# Designing a minibinder for an anti-sigma factor antagonist

The target is an anti-sigma factor antagonist from Alphaproteobacteria.

Target sequence: MGIQAVQHAVSERQGVTIVALQGDIDLECSIEARRLLLGAVEGSDRIVVDLSGVTLLDSSGVASLLEAFQAARRDGKPFVLAAVGDQAYRVLRLARLDSVFDMAGTVEAGIRQARQA

Starting binder sequence: MSKKEKKKIFQELLESLKKILEKFIDDSPEVREFRKEFHKLKEKFEKNEFDEKDIKYLQKLIQKAVKLFLEEN

All structures and changes in binding described here are computed predictions, and none has been measured.

## The binding faces of helices 1 and 3

The first variant changes the binder from E to Q at position 15, Q to E at position 59 and I to W at position 62. Predicted affinity is lower. In the starting design, E15 rests against target S59, I62 grazes target A95, and Q59 hydrogen-bonds to target R96 and the L94 backbone. The variant has no reliable pose, but glutamate cannot donate a hydrogen bond as glutamine can, and tryptophan may be too bulky. The starting design remains the incumbent, the best design so far.

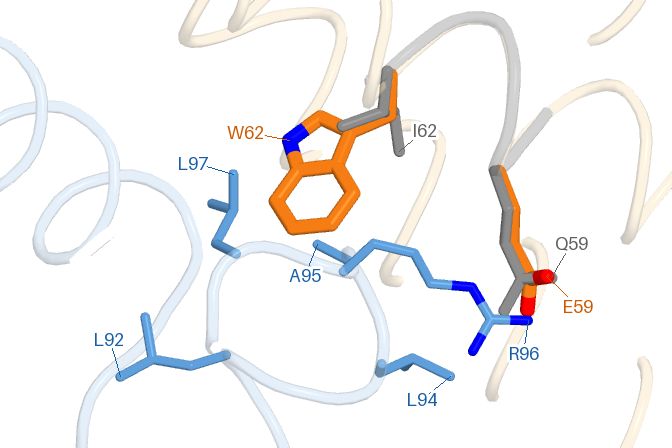
I to W at 62 and Q to E at 59 near target L94, A95 and R96, with old side chains gray, new ones orange and target residues blue. Dashes in these pictures mark polar contacts in a single prediction; the text follows the consensus of the predictions, so the two can differ.

Next come E to L at position 12, E to K at position 15 and Q to D at position 63. This variant is less likely to bind, by the model. The original side chains brush target L94, lean on target S59 and pack against target R96, respectively. Leucine beside leucine and aspartate beside arginine look sensible, yet no dependable complex emerges to explain the loss.

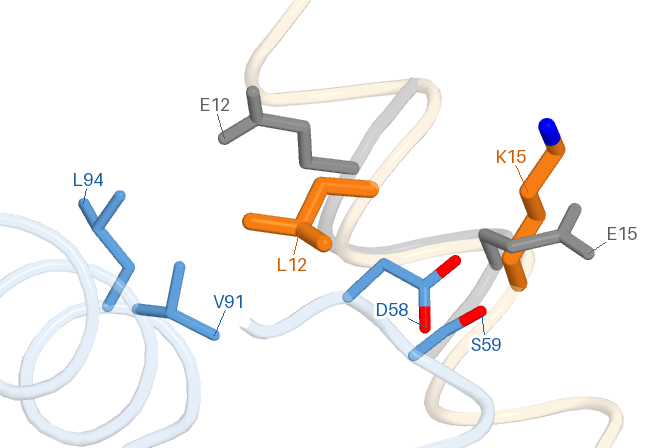
E to L at 12 and E to K at 15, with target S59, V91 and L94.

Replacing V to S at position 66, L to A at position 70 and N to G at position 73 is expected to reduce affinity. Binder V66 sits against target L66, L97 and V100, binder L70 covers target F69 and Q70, and N73 only skims target Q70 and R74. The new pose is uncertain, but the smaller side chains probably leave hydrophobic surface uncovered.

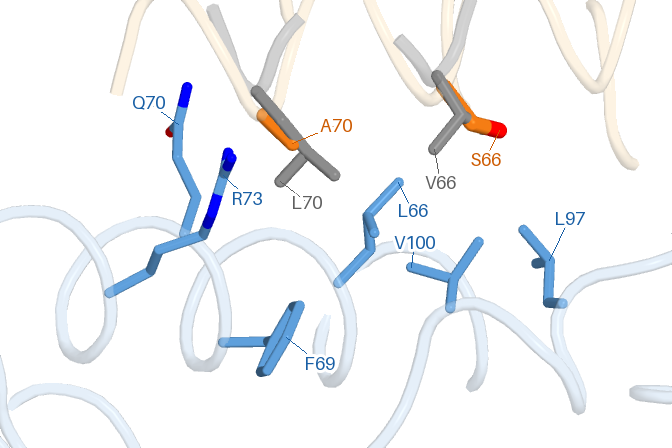
L to A at 70 and V to S at 66, with target L66, F69, L97 and V100.

With S to T at position 16, I to E at position 62 and E to T at position 71, predicted affinity falls. In the incumbent, S16 lightly touches target S59, and E71 has no lasting partner. The model cannot place this variant confidently. One suspect is the charge at 62, beside nonpolar target A95.

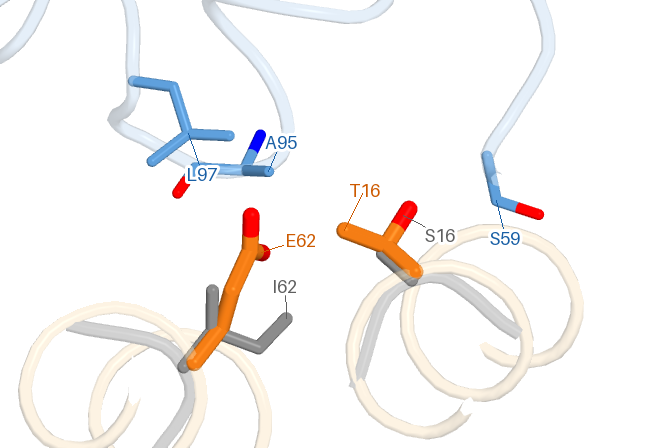
I to E at 62 and S to T at 16, with target S59, A95 and L97.

Another variant combines E to A at position 15, K to V at position 19 and, again, I to E at position 62. It is expected to reduce affinity. Binder K19 lies across target S59 and S60, where valine offers no polar group. Glutamate at 62 is also suspect, and with no settled pose the causes stay entangled.

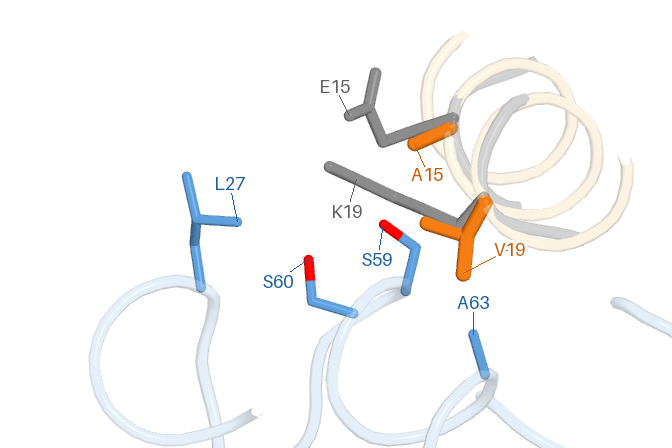
K to V at 19 and E to A at 15, near target S59, S60 and A63.

The replacements K to E at position 19, F to L at position 69 and L to F at position 70 make binding less likely, by the model. Binder F69 packs against target L66, E67 and Q70, and leucine may cover that surface less well. This is conjecture, since the new contacts are unresolved.

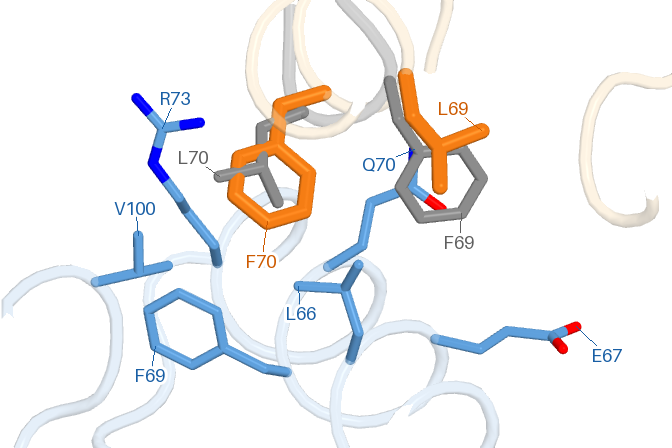
L to F at 70 and F to L at 69, with target L66, E67, F69 and Q70.

Pairing Q to E at position 63 with F to Y at position 69 gives lower predicted affinity. No convincing pose shows what becomes of the packing against target R96 and L66. Both variants with an acid at 63 fare worse despite the neighboring arginine, although neither tests it alone. The starting design is still the incumbent.

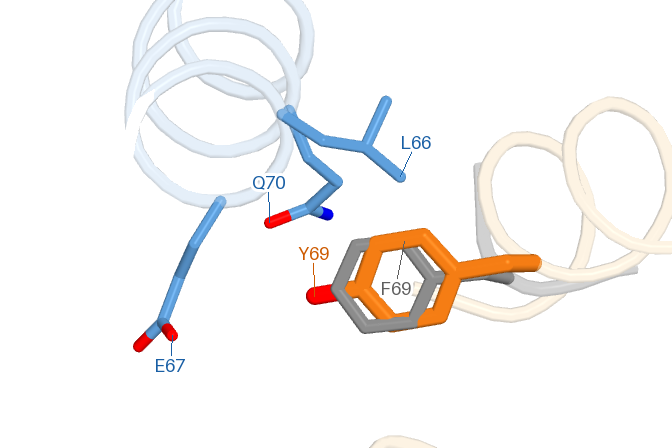
F to Y at 69, with target L66, E67 and Q70.

## Helix 1 and its surroundings

Now take E to A at position 15 and K to D at position 19. This variant is more likely to bind, by the model. Where lysine merely packed, D19 hydrogen-bonds to target S59 and the backbone of S60. These serines begin a helix, where exposed backbone NH groups generally welcome a carboxylate. A15 largely withdraws from target S59, while binder E12 settles against target L94. The new hydrogen bonds plausibly explain the gain, and both replacements enter the incumbent.

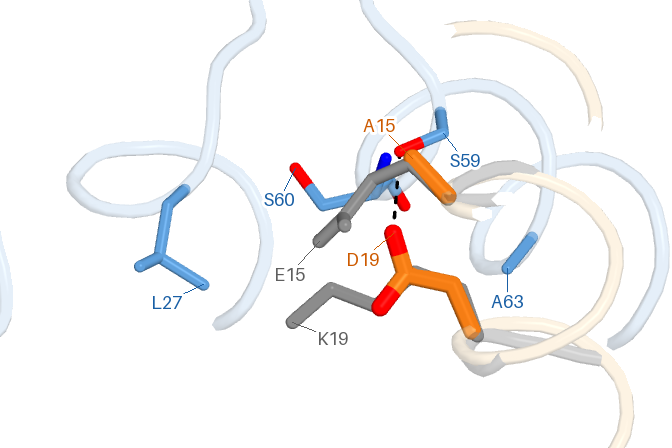
K to D at 19 and E to A at 15, with target S59, S60 and A63.

Changing A to S at position 15, K to H at position 23 and N to E at position 73 is expected to reduce affinity sharply. In the incumbent, K23 packs on target A63 and forms a salt bridge with target E67, though it lies near the like-charged target R34. The variant's pose is unreliable. Histidine may give up the salt bridge without supplying good packing in return.

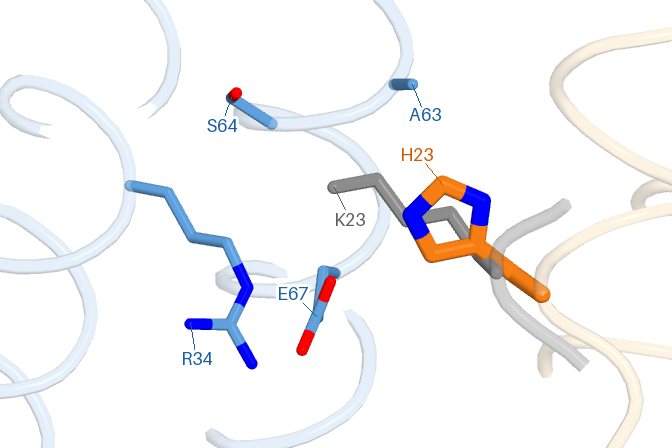
K to H at 23, with target R34, A63 and E67.

For S to W at position 16 with Q to Y at position 59, predicted affinity is much lower. The small S16 only grazes target S59, so tryptophan may overfill the site. Tyrosine probably cannot reproduce the hydrogen bonds from binder Q59 to target L94 and R96. No trustworthy complex distinguishes these explanations.

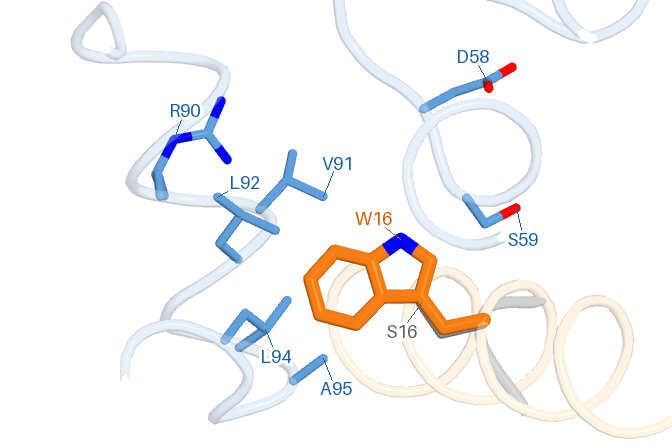
S to W at 16, with target S59, V91, L94 and A95.

The next variant has L to M at position 13 and D to N at position 19. By the model, it is far less likely to bind. Both replacements look conservative, and the model finds no firm pose. Methionine may disturb the fit of L13 against target L94 and A95, while asparagine removes the charge facing target S59 and S60.

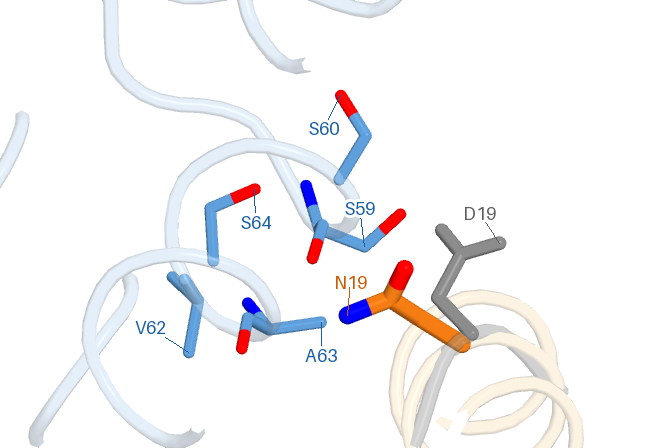
D to N at 19, with target S59, S60 and A63.

## The face toward target residues 59 to 70

Consider I to Q at position 9 and K to L at position 23. Predicted affinity is much higher. Q9 packs on target L94 just as isoleucine did. L23 gives up the salt bridge, but packs against target A63, L66 and E67 and removes the positive charge near target R34. Better packing and less repulsion probably outweigh the lost ion pair, although position 23 is not tested alone. Backbone hydrogen bonds also shift: binder F69 and E72 lose theirs to target Q70, while binder L70 gains bonds to target Q70 and R73. This variant becomes the incumbent.

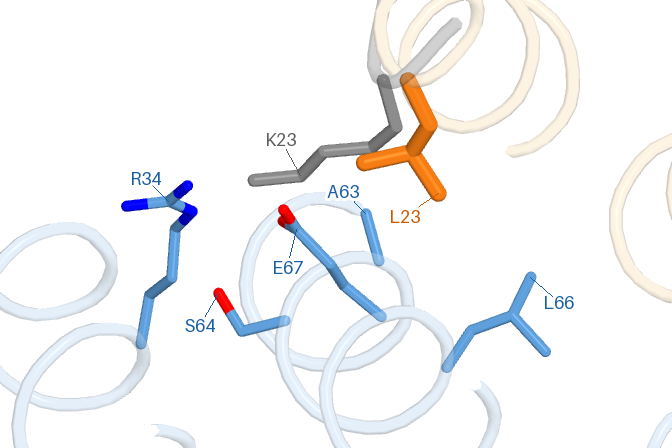
K to L at 23, with target R34, A63, L66 and E67.

Together, S to I at position 16, K to D at position 60 and F to Y at position 69 are expected to enhance affinity. I16 packs against target S59 and A95, which serine scarcely reached, suggesting that it fills a gap. D60 stays clear of the target. Y69 keeps target L66 and Q70 but loses E67, and binder Q63 loses a hydrogen bond to target R96. Tyrosine at 69 also appeared in a losing variant, so I16 is the likelier contributor. All three replacements are carried forward.

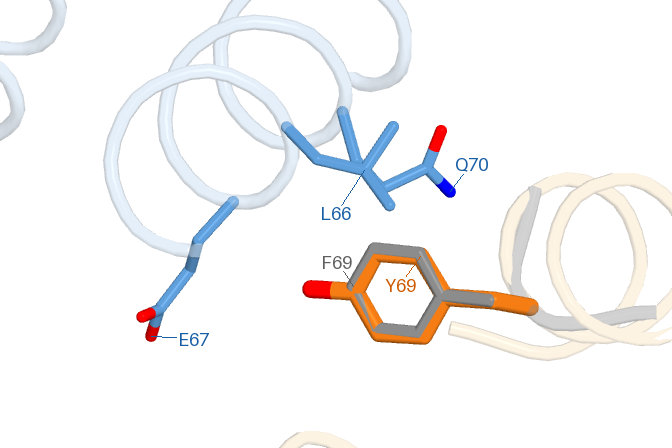
F to Y at 69, with target L66, E67 and Q70.

## The outer surface and the central packing

With S to T at position 28 and Y to R at position 57, predicted affinity is essentially unchanged. Neither position holds a steady target contact before or after. Binder L70 adds packing against target R73 without evident benefit, and the incumbent stays.

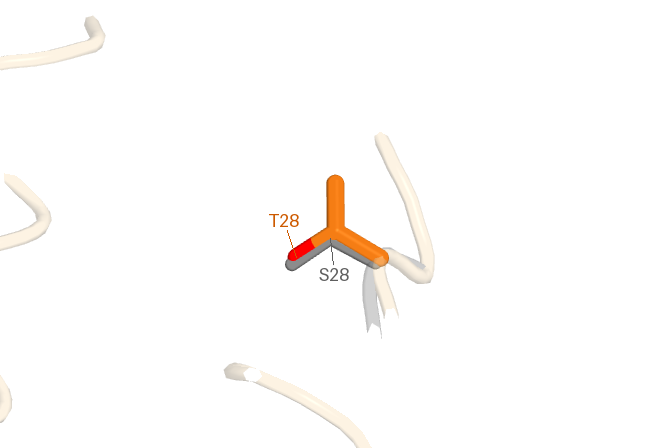
S to T at 28, with no target residue near enough to draw.

Combining S to T at position 28 with L to F at position 70 leaves binding about as likely, by the model. Leucine packs on target F69 and Q70, and the larger ring also reaches target L66, R73 and V100. However, the backbone bond to target R73 disappears, binder L23 loses target L66, and binder V66 loses target L97. The ring seems to redistribute packing more than improve it, and the variant is not kept.

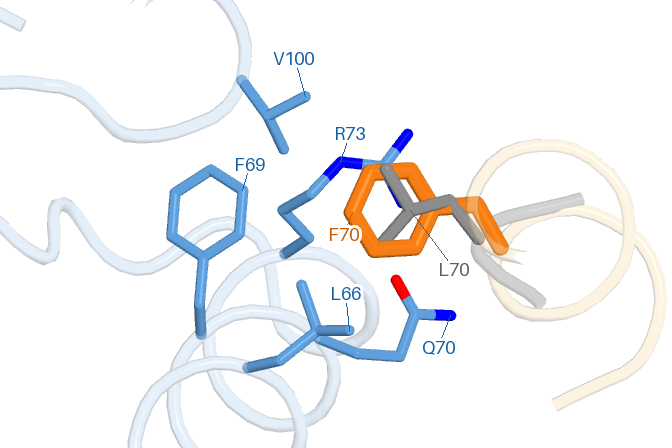
L to F at 70, with target L66, F69, Q70, R73 and V100.

The replacements K to E at position 8, K to R at position 36 and N to G at position 48 are expected to leave affinity about the same. None of these binder positions engages the target steadily in either form, and the incumbent is retained.

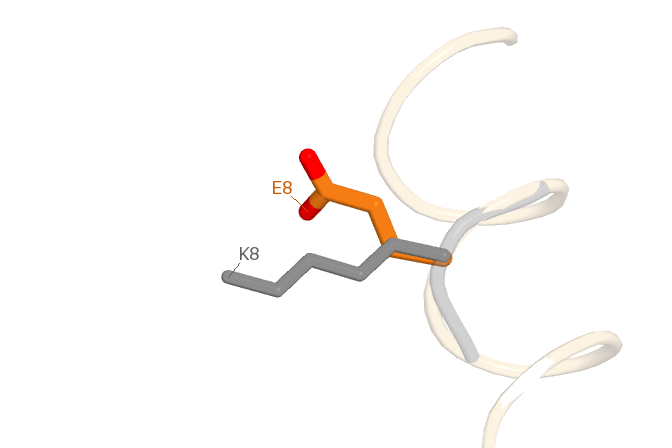
K to E at 8, with no target residue close enough to show.

After L to Y at position 23 and I to K at position 62, predicted affinity drops steeply. In the incumbent, L23 fits against target A63, L66 and E67, and I62 now packs on target A95. The variant cannot be placed with confidence. Tyrosine may crowd the first site, and lysine may bury a charge in the second.

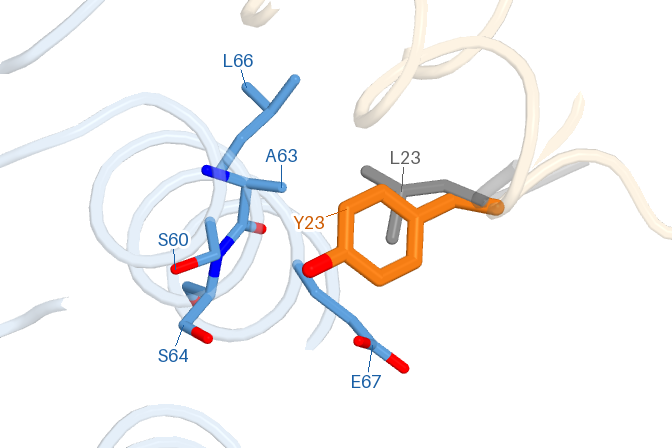
L to Y at 23, with target A63, S64, L66 and E67.

A variant with R to K at position 35 and L to F at position 70 shows little change in predicted affinity. Position 35 stays away from the target. Binder F70 again spreads onto target L66, R73 and V100, while binder L23 and V66 lose the same contacts as before. Binder Q63 gains a hydrogen bond to the target A95 backbone, but the incumbent stands.

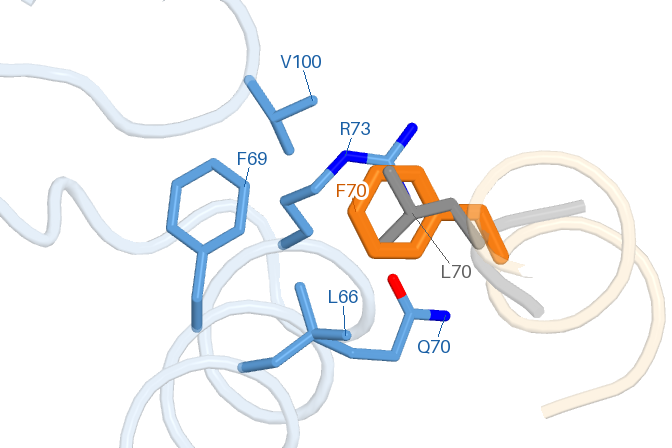
L to F at 70 against target L66, F69, R73 and V100.

## What the target asks of a binder

The best design carries Q9, A15, I16, D19, L23, D60 and Y69. Its modelled interface is confident, and its predicted affinity is much higher than that of the starting design.

Final binder sequence: MSKKEKKKQFQELLAILKDILELFIDDSPEVREFRKEFHKLKEKFEKNEFDEKDIKYLQDLIQKAVKLYLEEN

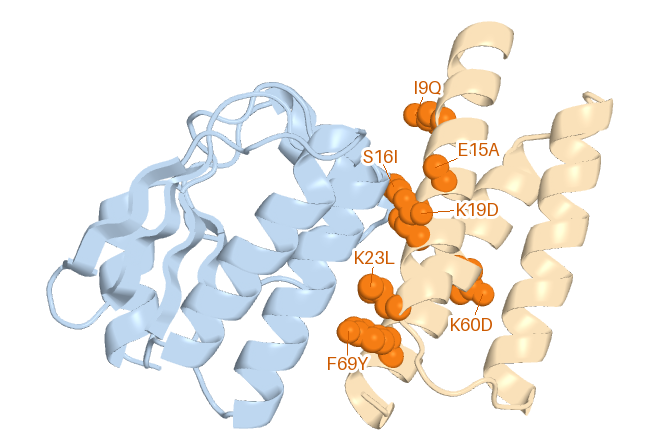
The final complex, with the target pale blue, the binder pale orange and the replaced side chains as orange spheres.

The predictions favor medium-sized hydrophobic side chains through the center of the interface. Binder L13, I16 and I62 gather around target A95, binder I20, L23 and V66 meet target L66, and V66 also covers target L97 and V100. Position 69 accommodates an aromatic ring, and leucine and phenylalanine serve about equally at 70.

Polar groups are favored where they have specific partners: aspartate at 19 for target S59 and S60, and glutamine at 59 for target R96 and the L94 backbone. Binder E12 adds a salt bridge to target R90.

The predictions argue against charge at 62, acids at 63, large rings at 16, 23, 59 and 62, smaller side chains at 66 and 70, and losing the aspartate at 19. These warnings are tentative, because each comes from variants with several replacements and no reliable pose. Variants confined to positions away from the target leave predicted affinity about the same.